# Minibinder variants against a cupin domain-containing protein

The target was a cupin domain-containing protein from the Terrabacteria group.

Target sequence: MLDELDAVAAAPDHHIVLFEDDRVRVLETLIRPGEETAVHTHVWSGVLYVIGWSACIRTDEHGTVMMDSVRDGVSPAPGTAIAAAPIPPHALRNVGTQDIHLILTEFKT

Starting binder sequence: SEKMKELLKEMIEVAKKAKTAEEFLEEYAKVREKYGEPPPTDEFIEGVFEVKEKHGYKDLKEVMTAFFKALLFAEEQGEKDEEFDNV

All structures and binding outcomes described here were predicted by computation, and none was measured.

Round 1. In the starting binder, changing glycine 47 to arginine did not appreciably alter predicted binding. The change put a long, positively charged side chain on helix 3 where there had been none. Neither version could be placed reliably on the target, so there were no contacts to compare. The starting design remained the running best.

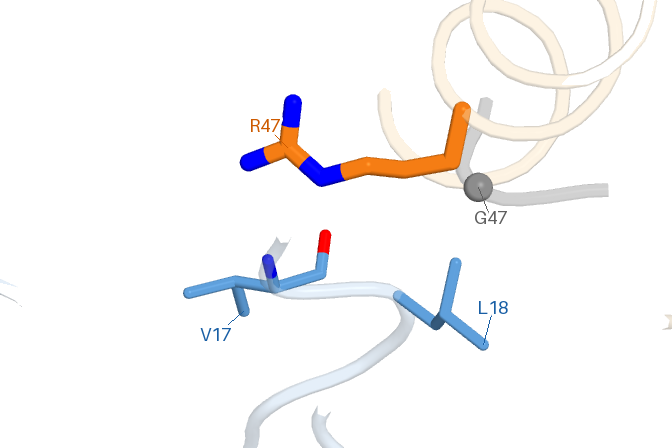
Glycine 47 to arginine near target Val17 and Leu18, with the old side chain in gray, the new one in orange and target residues in blue. Throughout, dashed lines are the polar contacts of just the one model drawn; the text counts only contacts that most of the models share.

Round 2. In comparison to the running best, the binder carrying alanine 66 to phenylalanine showed a loss of predicted affinity. A large aromatic group replaced a methyl on helix 4, but the binding mode stayed uncertain and offered no explanation. The change was dropped.

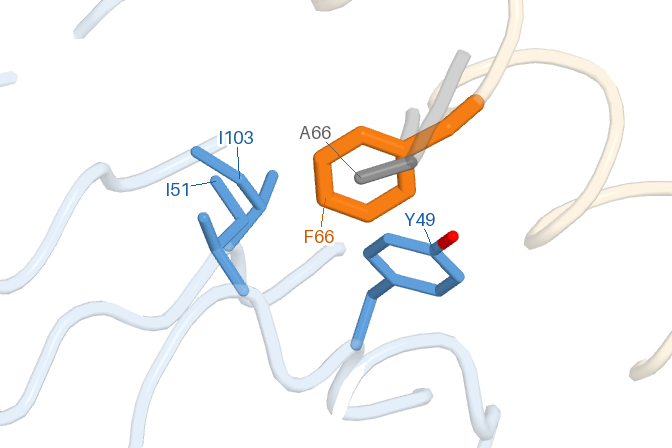
Alanine 66 to phenylalanine, with target Tyr49, Ile51 and Ile103.

Round 3. The variant combining glutamate 50 to tryptophan with alanine 66 to isoleucine was predicted to be a weaker binder than the running best. These changes added hydrophobic bulk to helices 3 and 4, respectively, without yielding a dependable model of the complex. The loss could not be assigned to either one, and neither was kept.

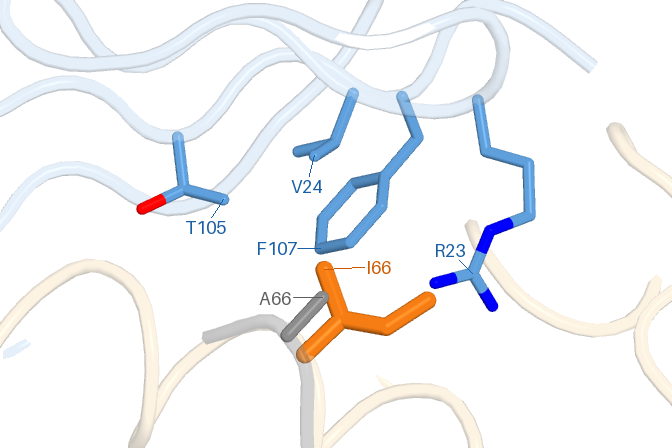
Alanine 66 to isoleucine, with the old binder laid onto the new pose beside target Arg23, Val24, Thr105 and Phe107.

Round 4. Changing alanine 66 to glutamine together with asparagine 86 to leucine reduced predicted binding. The helix 4 position became polar, while the other, in the loop at the binder's C-terminus, became hydrophobic. How the binder sat on the target was still unresolved, leaving the cause unknown. Both changes were discarded.

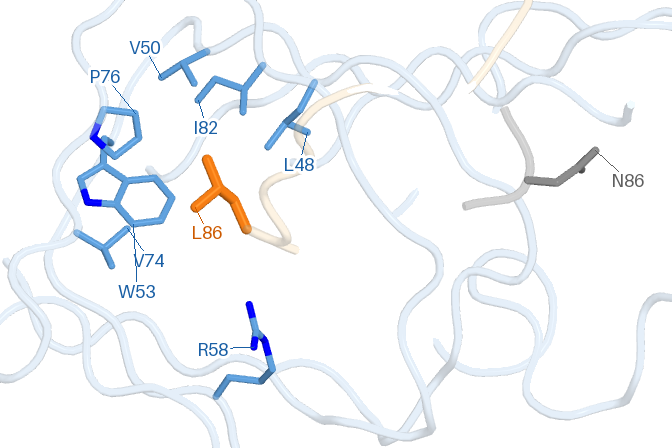
Asparagine 86 to leucine, with the old binder overlaid on the new pose near target Leu48, Trp53, Val74 and Pro76.

Round 5. Compared with the running best, the binder carrying alanine 66 to arginine lost computed affinity. A positive charge here thus joined the aromatic ring of round 2 in ranking below alanine, again with no trustworthy contacts to say why. The starting design stayed in place.

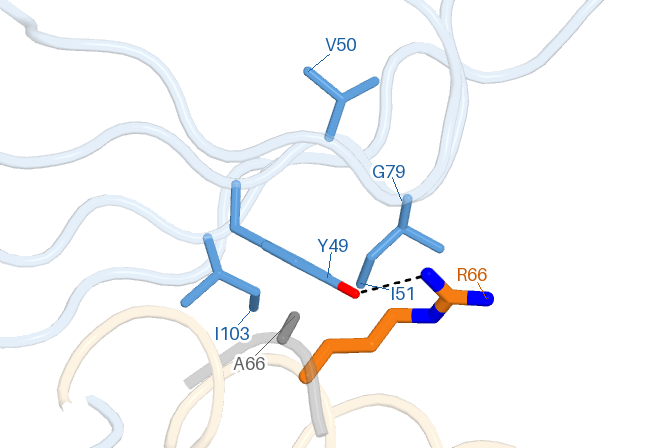
Alanine 66 to arginine, with target Tyr49, Ile51 and Ile103.

Round 6. The aspartate 59 to lysine variant was predicted to be a stronger binder than the running best. The complex could now be modelled with confidence, and Lys59, on helix 4, lay against target Glu28 and formed a salt bridge with it. Reversing the charge probably turned a repulsion from that acidic strand residue into an attraction, although the aspartate's own contacts were unknown. This variant became the running best.

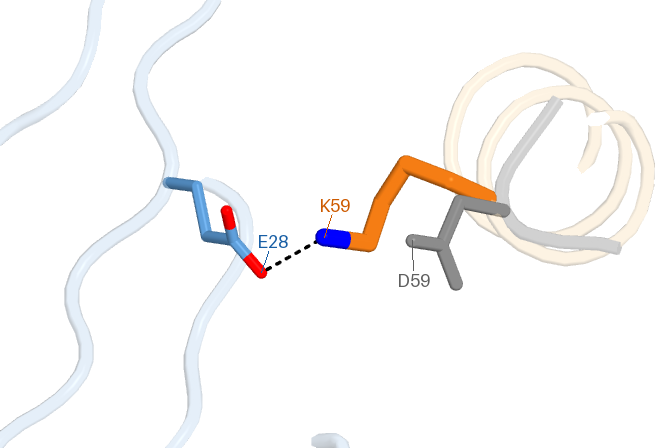
Aspartate 59 to lysine beside target Glu28, with the old binder laid onto the new pose.

Round 7. In this binder, valine 51 to leucine together with phenylalanine 67 to leucine greatly boosted predicted binding. On helix 3, Leu51 met target Leu18, as the valine had. On helix 4, Phe67 had rested on target Val26 and Thr105, whereas Leu67 contacted target Phe19 and Val24. Binder Val63 now reached target Val26, and binder Lys69 left target Tyr49. The smaller, more flexible leucine at 67 may have let the helix settle better on these hydrophobic strands, but neither change was tested alone. Both were carried forward.

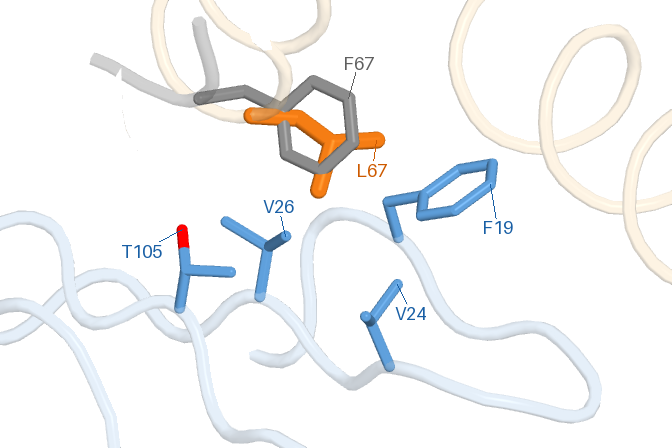
Phenylalanine 67 to leucine, with target Phe19, Val24, Val26 and Thr105.

Round 8. In comparison to the running best, the binder carrying asparagine 86 to glutamine showed essentially no change in predicted affinity. Asn86, in the C-terminal loop, had no consistent partner on the target, while Gln86 made a backbone hydrogen bond to target Arg58. Such a bond at a chain end probably added little, since water competes for the same groups. Asparagine was retained.

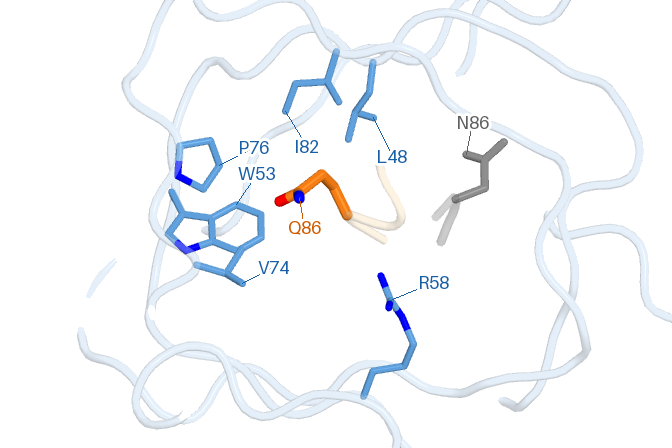
Asparagine 86 to glutamine, with the old binder overlaid on the new pose near target Trp53, Arg58 and Val74.

Round 9. The glutamate 62 to phenylalanine variant was modelled as a stronger binder than the running best. Glu62, on helix 4, had made no lasting contact with the target, whereas Phe62 lay against target Ile51 and Ile103. The gain plausibly came from covering these nonpolar strand residues, which a carboxylate is poorly suited to do. The variant became the running best.

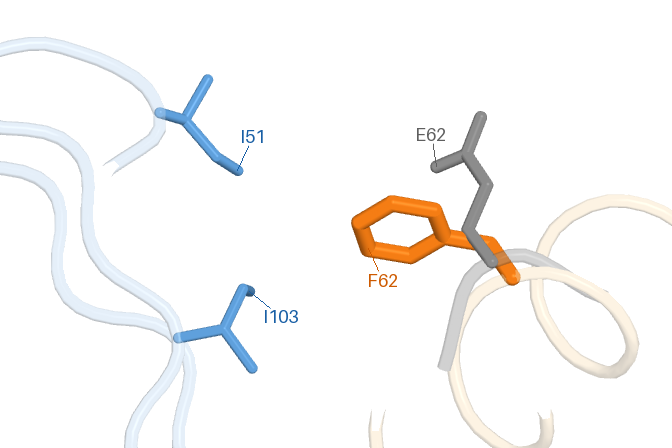
Glutamate 62 to phenylalanine, with target Ile51 and Ile103.

Round 10. Changing phenylalanine 84 to tyrosine left predicted binding about where it was. Phe84, in the C-terminal loop, had nestled among target Leu48, Trp53, Val74, Pro76 and Ile82, and Tyr84 held none of these contacts consistently. That so much packing could vanish without a clear cost suggested that the loop contributed little. The change was not kept.

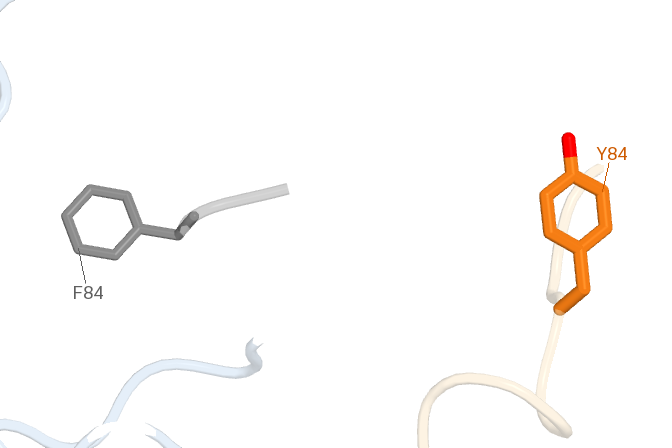
Phenylalanine 84 to tyrosine, with the old binder laid onto the new pose and no target residue near enough to draw.

Round 11. Relative to the running best, the binder carrying glutamate 82 to glycine showed much the same computed affinity. Glu82, also in the loop, had only grazed target Ile82 and Ala83, and Gly82 still brushed the latter. The side chain apparently had little interaction to lose. The running best was unchanged.

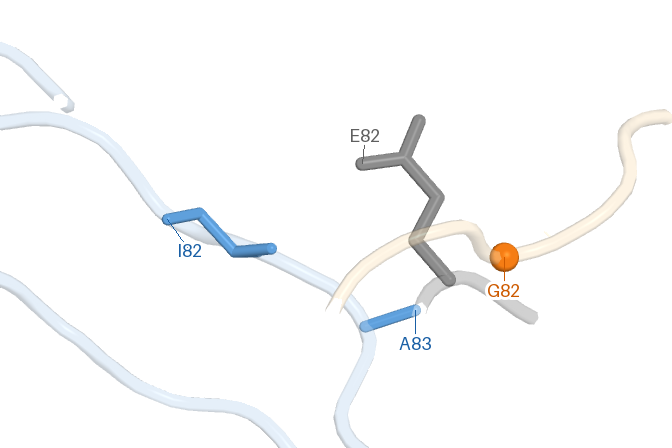
Glutamate 82 to glycine, with target Ile82 and Ala83.

Round 12. The lysine 59 to asparagine variant was predicted to bind more weakly than the running best. Lys59 had both leaned on target Leu18 and formed the salt bridge with target Glu28, while the shorter, neutral Asn59 kept hold of neither. The binder shifted, and a new hydrogen bond from its His55 to the backbone of target Val17 did not make up the loss. Together with round 6, this pointed to a need for reach and positive charge here. Lysine stayed.

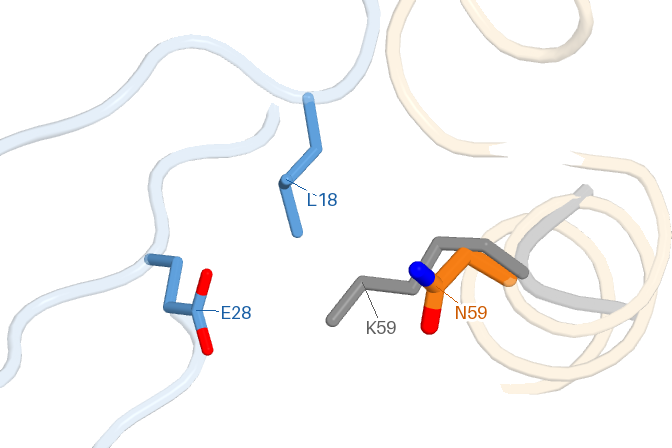
Lysine 59 to asparagine, with target Leu18 and Glu28.

Round 13. In this binder, leucine 51 to glycine with aspartate 85 to phenylalanine did not noticeably alter predicted binding. Leu51 had contacted target Leu18 and Phe19, whereas Gly51 scarcely reached Leu18. In the loop, Asp85 had touched target Ile87, and Phe85 instead sat against target Trp53, Val74 and Pro76. Binder His55 also gained a hydrogen bond to the backbone of target Val17, and binder Leu67 met target Val26. These gains may have offset a loss at 51, or both changes may have mattered little. Neither was carried forward.

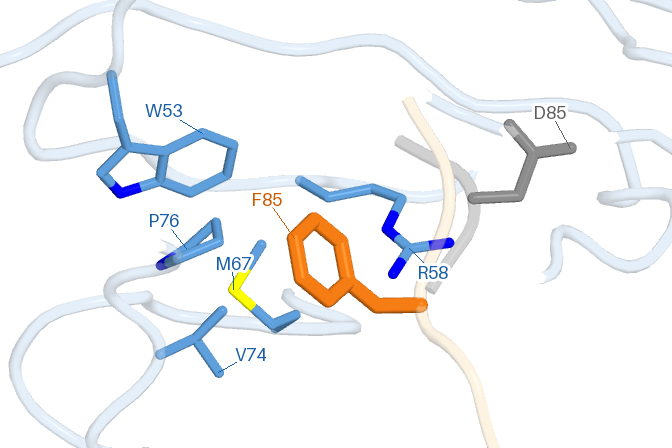
Aspartate 85 to phenylalanine, with the old binder overlaid on the new pose near target Trp53, Val74 and Pro76.

Round 14. In comparison to the running best, the binder carrying methionine 64 to serine showed a large loss of predicted affinity. Met64, on helix 4, had pressed against target Phe19, and the short, polar Ser64 found no stable partner. The binder moved, and it also lost the hydrogen bond from Thr41 to target Asp22, the contact of Phe44 with target Asp21, and that of Leu67 with target Phe19. The methionine therefore seemed to hold a wider stretch of the interface in position. It was retained.

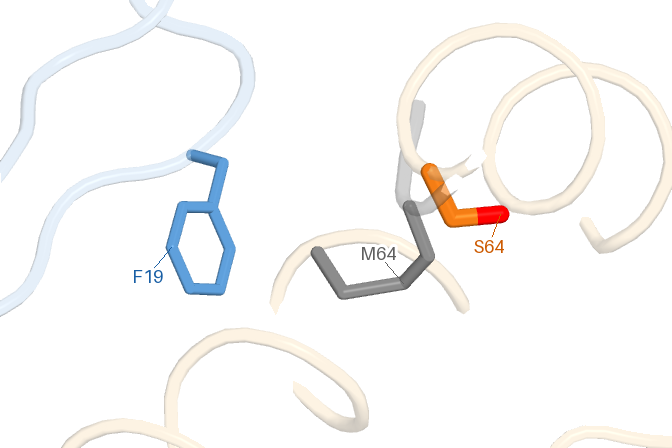
Methionine 64 to serine, with target Phe19.

Round 15. The variant combining phenylalanine 62 to methionine with alanine 66 to isoleucine was predicted to be a stronger binder than the running best. Phe62 had covered target Ile51 and Ile103, of which Met62 kept only Ile51. Ala66 had just skimmed target Thr105, while Ile66 engaged target Tyr49 and Ile103. The binder shifted, and its Leu67 lost contact with target Val24. The new side chains may have covered the hydrophobic patch better between them, though neither could be credited alone. Ile66 had also been part of the poorer variant in round 3, so either Trp50 caused that loss or the isoleucine's value depended on the surrounding sequence. Both changes were carried forward.

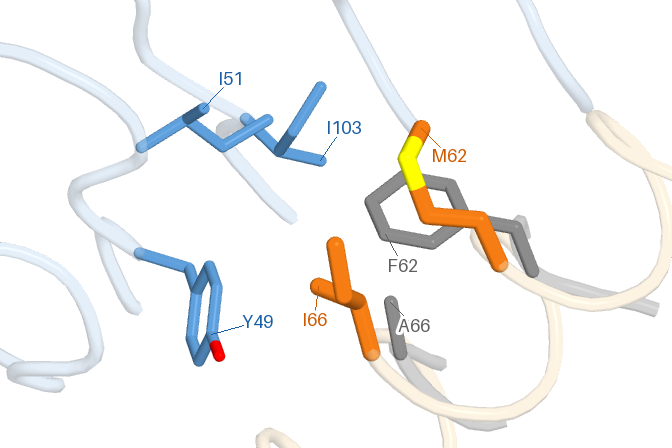
Phenylalanine 62 to methionine and alanine 66 to isoleucine, with target Tyr49, Ile51 and Ile103.

Round 16. Changing alanine 70 to tyrosine sharply reduced predicted binding. Ala70, on helix 4, had fitted against target Val47 and Thr105, while Tyr70 contacted target Val47, Tyr49 and Ala81 from a displaced binder. Binder Phe73 came away from target Ala81 and Ile82, and binder Lys59 from target Leu18. Renewed contacts of binder Leu51 with target Phe19 and binder Leu67 with target Val24 did not compensate. The ring was probably too large for a spot where the helix ran close to the strands. Alanine was kept.

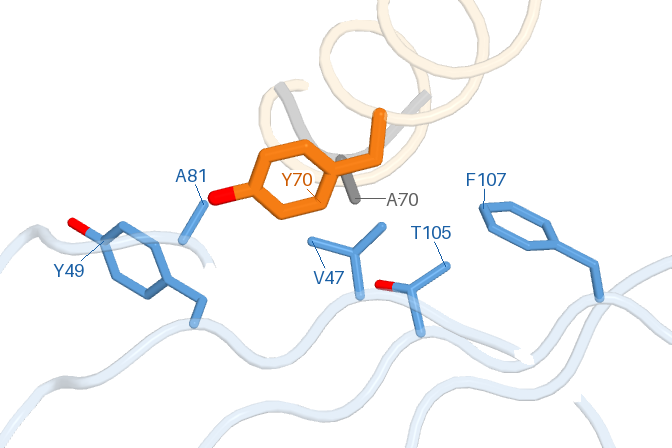
Alanine 70 to tyrosine, with target Val47, Tyr49, Ala81 and Thr105.

Round 17. Compared with the running best, the binder carrying leucine 71 to glutamate and glutamine 77 to methionine showed no clear change in predicted affinity. Both positions lay on helix 4. Leu71 had rested on target Phe107, whereas Glu71 formed a salt bridge with target Arg23. Gln77 had lightly touched target Ala83, and Met77 had no regular contact. Binder Leu67 regained target Val24, while binder Asn86 made a backbone hydrogen bond to target Arg58 and contacted target Ala84. The salt bridge and these additions may have roughly repaid the lost hydrophobic packing. Neither change was kept.

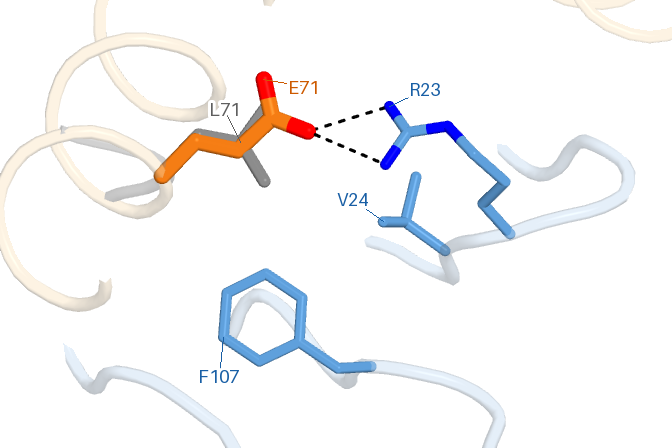
Leucine 71 to glutamate, with target Arg23, Val24 and Phe107.

The best design overall was the variant from round 15, whose predicted binding was far better than that of the starting design and whose interface was modelled with confidence. It carried valine 51 to leucine, aspartate 59 to lysine, glutamate 62 to methionine, alanine 66 to isoleucine and phenylalanine 67 to leucine.

Final binder sequence: SEKMKELLKEMIEVAKKAKTAEEFLEEYAKVREKYGEPPPTDEFIEGVFELKEKHGYKKLKMVMTILFKALLFAEEQGEKDEEFDNV

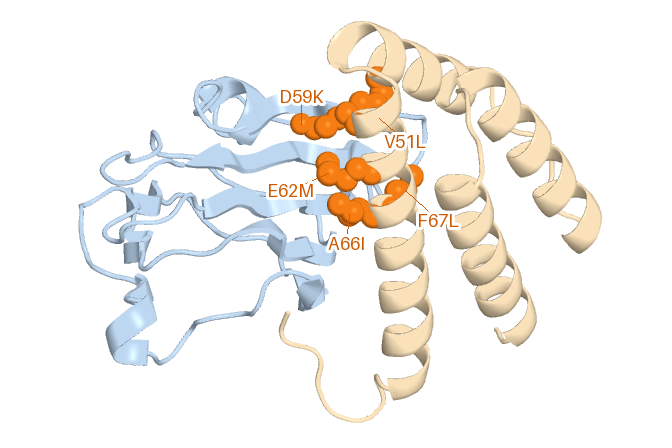
The whole final complex, with the target in pale blue, the binder in pale orange and side chains that differ from the start as orange spheres.

The predictions favored a binder that laid a hydrophobic face of helix 4 across the target's strands. Medium-sized nonpolar side chains suited much of this face: Met64 and Leu67 on target Phe19, Val63 on target Leu18, and Met62 and Ile66 over target Ile51, Tyr49 and Ile103. Further along, a small residue was favored at 70, against target Val47 and Thr105, while Phe73 covered target Val47 and Ala81 through Ala83, and Leu71 and Ala74 met target Phe107. Position 59 did best with a long, positive side chain facing target Glu28.

Helix 3 and the preceding loop completed the modelled interface, with Leu51 and His55 on target Leu18, Phe44 on target Phe19 and Asp21, and Thr41 hydrogen bonded to target Asp22. Binder Arg32 and Glu43 sat near like charges, target Arg23 and Asp22 respectively, but were never varied. The predictions argued against an acidic or short neutral residue at 59, glutamate at 62, a small polar residue at 64 and a bulky ring at 70, and they gave little reason to pursue contacts through the C-terminal loop.